Researcher: The target is a DinB-like domain-containing protein from Chloroflexota: MQQPRPVPELMQEMADFATAVSHALSSPETNWDWRPAPQEWNLTELCCHLRDVEREVHQLRFQNMIVEENTFISGATPDNWVAERGYRLENGRAALQAFLQLRQETLDLLTGLDDALWQRQGRHAFFGPTSMHELLNLVVDHDEAHWQQVQMLVNGGQLAGDGVPPYQTSPHGSNHHQTRKQKTQESGN

The starting design is a 64-residue minibinder: MREYEYDILGRTFKIPAPTRQQALAAALMIRVLIEKYGLDDLSDDDLIELADDIIEKYGLSSDF

Backbone model:
Amino acid sequence: MQQPRPVPELMQEMADFATAVSHALSSPETNWDWRPAPQEWNLTELCCHLRDVEREVHQLRFQNMIVEENTFISGATPDNWVAERGYRLENGRAALQAFLQLRQETLDLLTGLDDALWQRQGRHAFFGPTSMHELLNLVVDHDEAHWQQVQMLVNGGQLAGDGVPPYQTSPHGSNHHQTRKQKTQESGN
Amino acid sequence: MREYEYDILGRTFKIPAPTRQQALAAALMIRVLIEKYGLDDLSDDDLIELADDIIEKYGLSSDF
Repeated sequence: MQQPRPVPELMQEMADFATAVSHALSSPETNWDWRPAPQEWNLTELCCHLRDVEREVHQLRFQNMIVEENTFISGATPDNWVAERGYRLENGRAALQAFLQLRQETLDLLTGLDDALWQRQGRHAFFGPTSMHELLNLVVDHDEAHWQQVQMLVNGGQLAGDGVPPYQTSPHGSNHHQTRKQKTQESGN
Repeated sequence: MREYEYDILGRTFKIPAPTRQQALAAALMIRVLIEKYGLDDLSDDDLIELADDIIEKYGLSSDF
């Protein structure tokens, strides 16, 4: 049995991810619509996903855990929302700003909670008994994976705008360790 | 089928998947299988297969 990374470290990683994404997408030249292939997300869709998952999955789970022991933690399928909610038609920068505001709200919600609350258990639809600390670890793992995606989309969109042929993910290209180091020392990813 | 590469807890996994989102779901499931269930002694291929089976059986996405 393994323990999640310490709560203060995980919360710092959440804050750092938000900072890193905000900085990576700050240019007026950000290519919100570029995608590496028709089935892949663009930055607009990714930011809408981050926004809605923050509000409807992360915050809801934490809020329920704060008020009730052994609460049910429903499974979620937010990947379906990309098409169902028409993310590609939204304004990406507005979605980014909404995510950044929601992430700050999440961090505020989690600040100052005592250790007993972090060990409080809920019933995850798939994993069974799951602590609030374990849920926090899942949020950070999810952020780390999406930071890799943000970096790929920014780089590919910039090369496409400069007239360079579209970047392709190399078989060895993605690196959670590298993304984590940048994010963690470390950004909001 | 494309392969997506993830470094998970010091191991490098090459995950074949039809989409990046499906590869991401598998990568996050592998992390859970190791961290929560202690299955770090399974081979990379066995972990990928188990993650894929669980994701398919329960209809999971990357935000489980």

Where do they meet?

Modeller: The binder's first helix lies against the target helix bearing D141, H142 and A145, and reaches target F126 and F127. Its C-terminal loop sits beside target V53, P78 and D79. Every structure and binding outcome here comes from computation, not from measurement.

Researcher: What does E5P+F64H do?

Modeller: Binder E5, on a strand, grazes target Q148. The terminal F64 rests on target F127, and its backbone hydrogen-bonds to target R61 and H124. The pair is predicted to weaken binding and is dropped. P5 still grazes Q148, but H64 finds no stable partner, and binder S61 loses target A76 and T77. A loosened tail is the likely cause, though the proline may contribute.

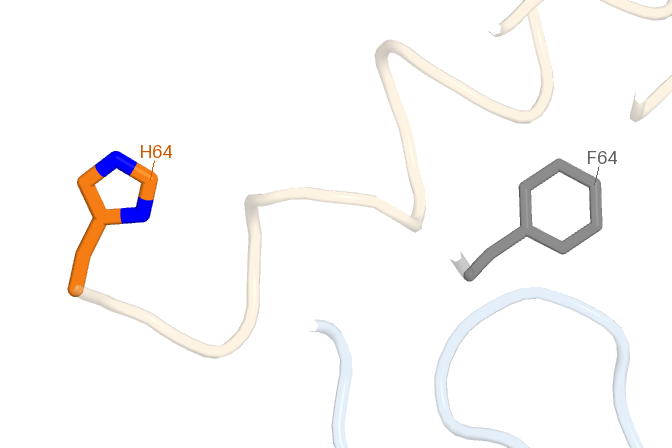
F64H, with the old binder overlaid on the new pose, the old side chain gray and the new orange; target residues, otherwise blue, are too distant to appear. Each close-up shows one of several predicted models, with close polar atoms joined by dashes; some don't hold up in repeat predictions, and the text doesn't count them.

Researcher: And R20M, in the first helix?

Modeller: Binder R20 lies against target E40, Q149 and M152, forming a salt bridge with E40. The modelled interface improves, making this the working design. M20 keeps Q149 and M152 and hydrogen-bonds to E40 through its backbone, while binder T19 gains target Q39. Packing here may matter more than pairing charges.

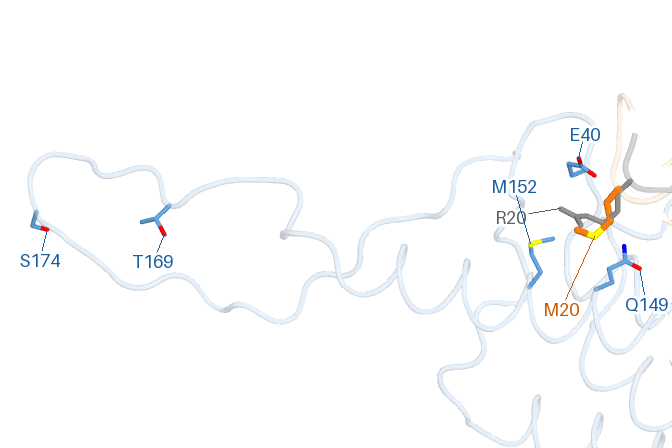
R20M with target E40, Q149 and M152.

Researcher: How does L24W+E35N fare on the same helix?

Modeller: Binder L24 touches target A145 and H146. Binder E35 hydrogen-bonds to target Q2 and N137, close to the like-charged D141. The design is far less likely to bind, by the model, and is discarded. W24 reaches target D141 and H142, which binder L28 loses, and N35 rests on target M1 and Q2. The bulky indole may displace its neighbour, but neither substitution is tested alone.

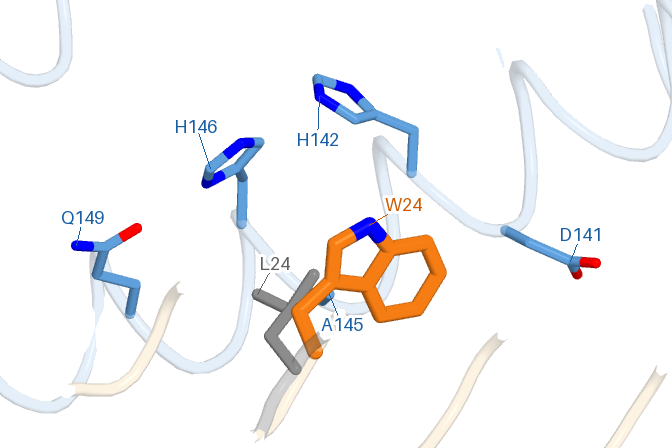
L24W with target D141, H142, A145 and H146.

Researcher: What about L28I+Y37L?

Modeller: In the first helix, binder L28 meets target D141 and H142, and binder Y37 meets target F127. The modelled interface deteriorates, so neither change stays. I28 contacts target H142 and A145, while L37 has no lasting contact. Losing the aromatic ring could be responsible, as could isoleucine's branching close to the helix backbone.

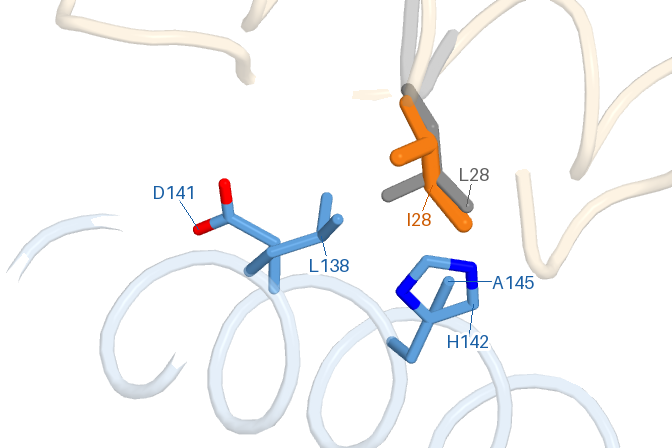
L28I with target L138, D141, H142 and A145.

Researcher: What happens with F64Y?

Modeller: Binder F64 holds the tail against target F127, R61 and H124. Adding the hydroxyl is predicted to weaken binding, and phenylalanine remains. Y64 keeps the same partners, although the pose shifts, so the contacts do not explain the loss.

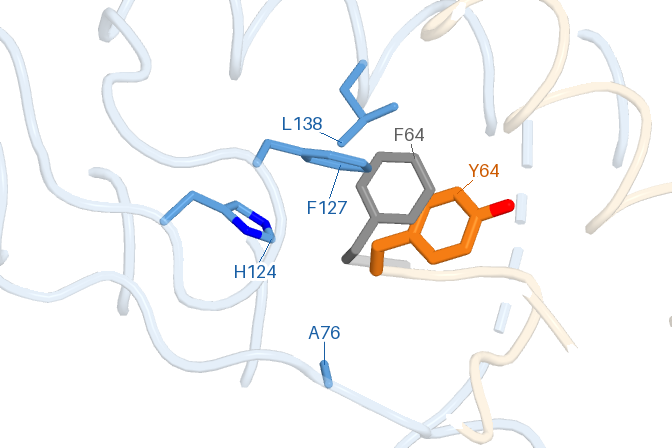
F64Y with target A76, H124, F127 and L138.

Researcher: And Q21N+E35R?

Modeller: Binder Q21, in the first helix, touches target W41 and hydrogen-bonds to Q149; binder E35 still sits near the acidic target D141. This pair is predicted to strengthen binding and joins the working design. N21 keeps the same contacts, while R35 retains the backbone bond to target Q2 and forms a salt bridge with D141. Turning repulsion into attraction plausibly outweighs the hydrogen bonds lost to target N137, A76 and D79, though N21 may share the credit.

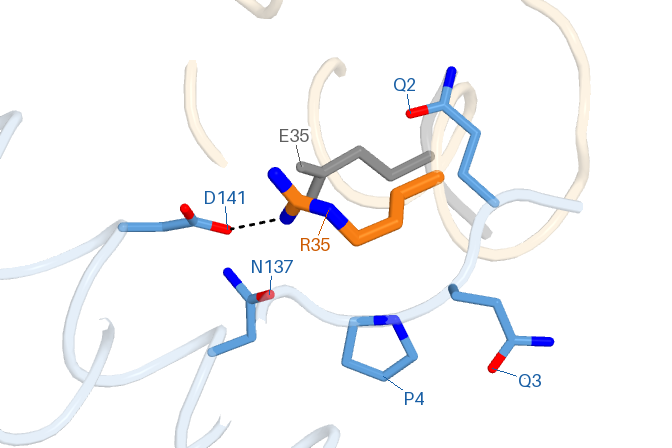
E35R with target Q2, N137 and D141.

Researcher: What does P18R do?

Modeller: Binder P18, in a loop, only brushes target Q39 and E40. Predicted binding is about the same, so proline stays. R18 is equally peripheral and forms no salt bridge with E40, suggesting that an opposite charge nearby is not enough.

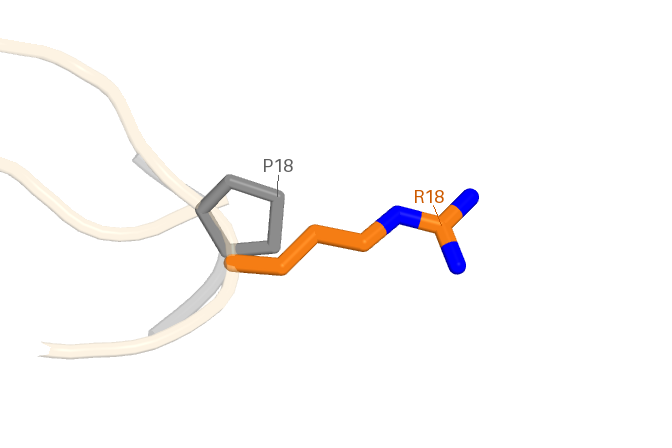
P18R, with no target residue near enough to draw.

Researcher: How about K36Y+Y58W?

Modeller: Binder K36, in the first helix, lies on target F127, hydrogen-bonds to the P129 backbone and pairs with E134. Binder Y58, in the second helix, touches target F126. The modelled interface deteriorates sharply, and both are rejected. W58 keeps F126, but Y36 turns to target M1, Q2 and L138, and binder R31 loses its salt bridge to target E144. Lost charge pairing probably matters, although tryptophan's share is unknown.

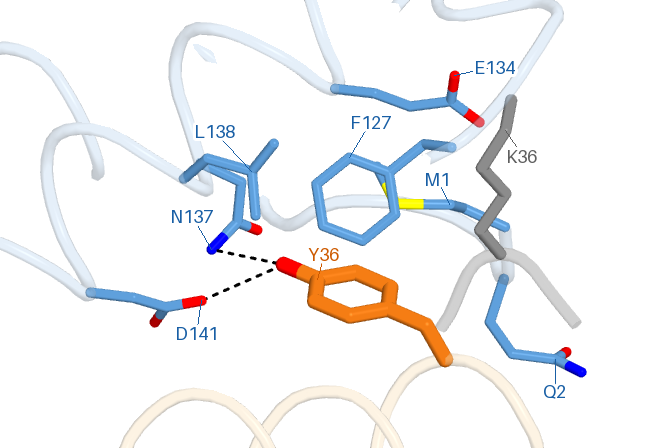
K36Y with target M1, Q2, F127, E134 and L138.

Researcher: What comes of L9N+D63L?

Modeller: Binder L9, in a loop, skims target Q2. In the tail, D63 hydrogen-bonds to target H49 and H142 and touches V53 and P78, with the target's acidic D79 close by. The result is more likely to bind, by the model, and becomes the working design. N9 remains marginal, whereas L63 nestles among target V53, V57, H58, P78, L138 and H142, and binder S62 regains its backbone bond to D79. This largely nonpolar pocket seems to prefer leucine to a carboxylate, which is costly to bury, though the substitutions are not separated.

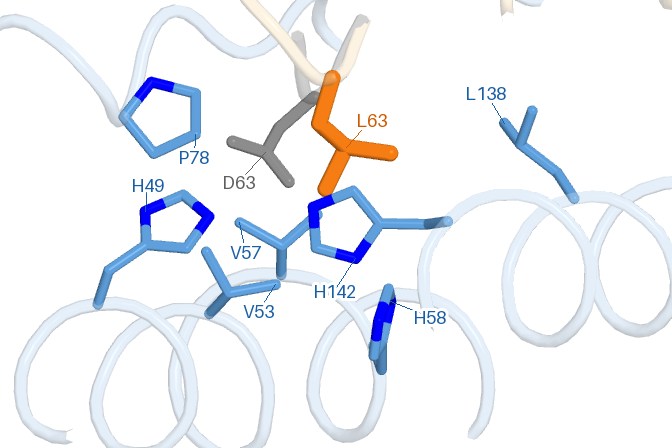
D63L with target H49, V53, V57, H58, P78, L138 and H142.

Researcher: And L60D, in the same tail?

Modeller: Binder L60 leans on target F126. Aspartate is predicted to weaken binding, so leucine is retained. D60 makes only glancing contact with target T77 and D79, and binder S61 loses its packing against D79. A short, charged side chain presumably cannot replace leucine against an aromatic ring.

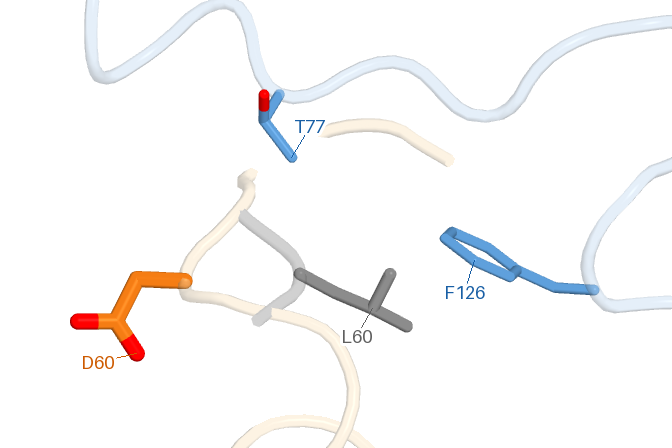
L60D with target T77 and F126.

Researcher: What about S62K+L63V?

Modeller: Binder S62 hydrogen-bonds to target D79 through both backbone and side chain, and L63 occupies the pocket. By the model, binding becomes less likely, and the working design stands. K62 forms a salt bridge with D79 and touches target W41, H49 and H146. V63 gains target A76 but loses H58 and L138. Valine may underfill the pocket, or serine's hydrogen bonds may be missed.

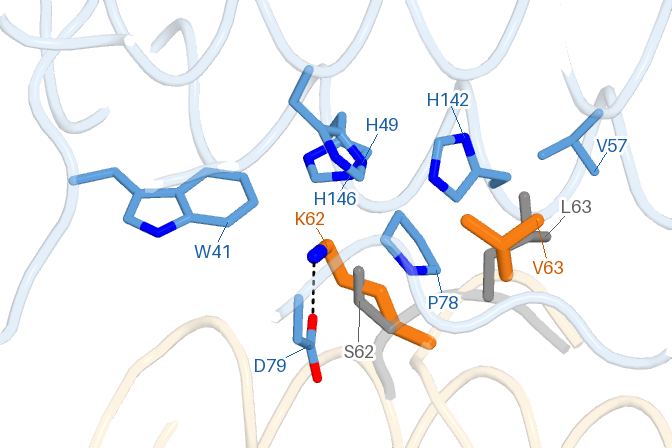
S62K+L63V with target W41, H49, V57, P78, D79 and H142.

Researcher: How does L24Y+L63Q compare?

Modeller: Binder L24 sits on target A145 and H146, with L63 in its pocket. Predicted binding weakens greatly, so both leucines stay. Y24 adds target H142, which binder L28 loses, and Q63 gives up target V53, H58 and L138. Crowding at 24 would echo the tryptophan design, and a polar amide in the pocket may compound it.

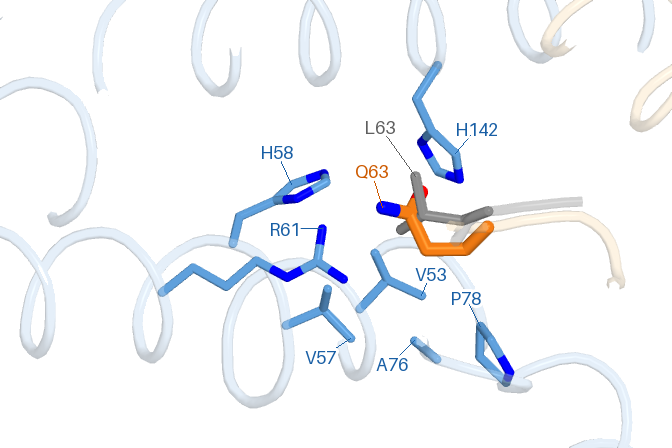
L63Q with target V53, V57, H58, P78 and H142.

Researcher: What is the effect of G59H?

Modeller: Binder G59, in the loop after the second helix, hardly reaches target T77. The modelled interface is essentially unchanged, and glycine is kept. H59 also only grazes T77, so the added ring apparently finds little to engage.

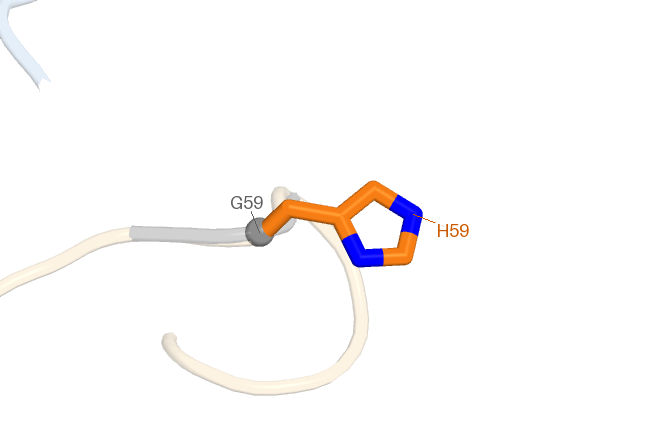
G59H, with no target residue close enough to show.

Researcher: And L63R by itself?

Modeller: Binder L63 contacts the pocket's nonpolar walls, including target V53, V57 and L138. With arginine the modelled interface deteriorates, and the substitution is dropped. R63 hydrogen-bonds to target H49, H142 and H146 but leaves those three residues. As with aspartate, bonds to the histidines appear to be worth less than nonpolar packing.

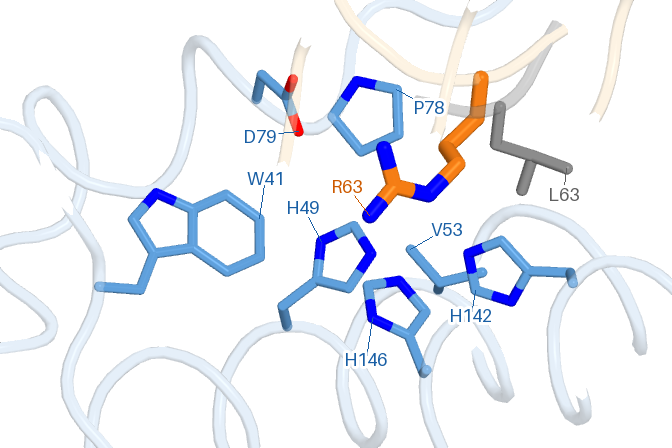
L63R with target H49, V53, P78, H142 and H146.

Researcher: What does M20F+K36R give?

Modeller: Binder M20 now touches target Q148 and Q149, its backbone bonded to E40, while binder K36 engages target F127, P129 and E134. This design is less likely to bind, by the model, and is set aside. F20 adds target M152. R36 keeps lysine's partners and bonds to the F127 backbone, while binder Y37 loses both that bond and its packing there. Arginine may displace the tyrosine, though F20 could also be at fault.

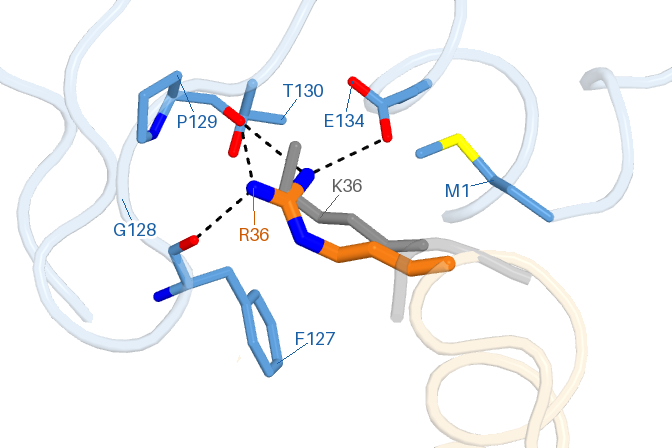
K36R with target F127, P129 and E134.

Researcher: How about V32Y?

Modeller: Binder V32, in the first helix, rests against target F127. Predicted binding holds level, so valine remains. Y32 keeps F127; elsewhere, hydrogen bonds to target W41, D79 and R61 appear and binder M20 loses target Q148. The position seems to tolerate a ring without profiting from it.

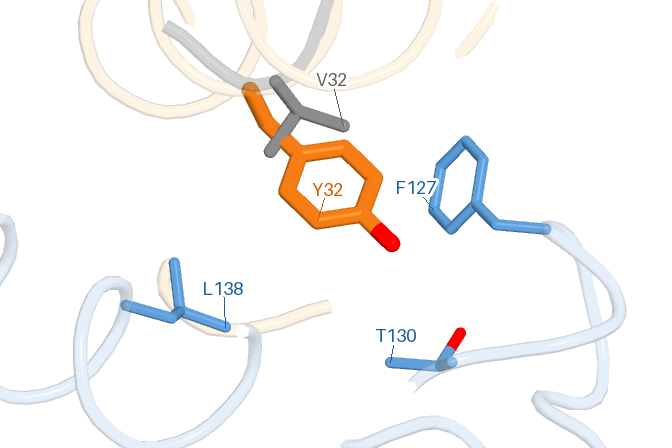
V32Y with target F127, T130 and L138.

Researcher: And E5M+M20H?

Modeller: The backbones of binder E5 and M20 bond to target Q148 and E40 respectively, and M20 also touches Q148 and Q149. The design is about as likely to bind, by the model, and is not adopted. Both backbone bonds persist, and H20 keeps Q149 while losing Q148. Reliance on backbone bonds may explain the tolerance.

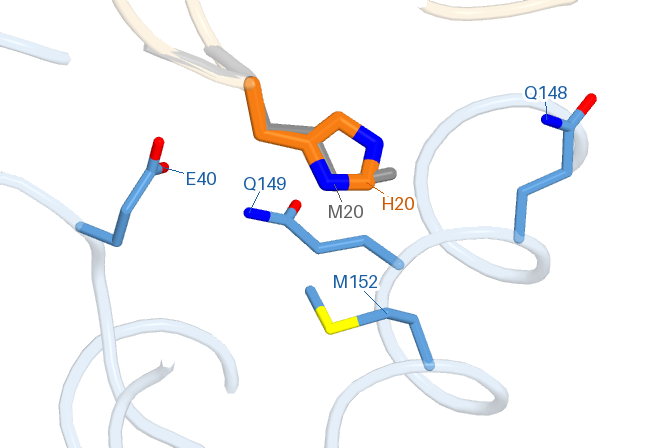
M20H with target E40, Q148, Q149 and M152.

Researcher: Which design is best overall?

Modeller: The one carrying L9N+R20M+Q21N+E35R+D63L. It has a confidently modelled interface and is predicted to be far more likely to bind than the start: MREYEYDINGRTFKIPAPTMNQALAAALMIRVLIRKYGLDDLSDDDLIELADDIIEKYGLSSLF

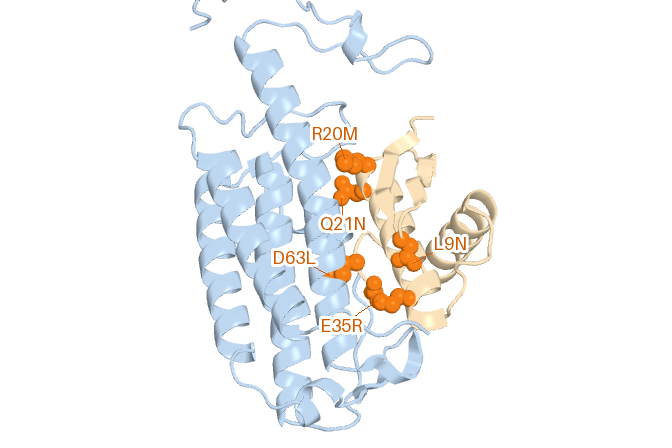
The final complex, with the target pale blue, the binder pale orange and side chains that differ from the start as orange spheres.

Researcher: What does this target want from a binder?

Modeller: The predictions favor an interface carried by the binder's first helix and tail. In the tail, they favor leucine at 63 for the pocket around target V53, V57 and L138, leucine at 60 against target F126, and phenylalanine at 64 against target F127. Single substitutions argue against arginine at 63, aspartate at 60 and even tyrosine at 64. Serine at 62 appears to suit target D79.

Along the helix, they favor methionine over arginine at 20. Paired substitutions point, less certainly, to leucines at 24 and 28, arginine at 35 opposite target D141, lysine at 36 opposite target E134, and tyrosine at 37 on target F127. Aromatic rings at 24 or 36 accompany the largest predicted losses and are best avoided, while the substitutions tried at 18, 32 and 59 make little difference.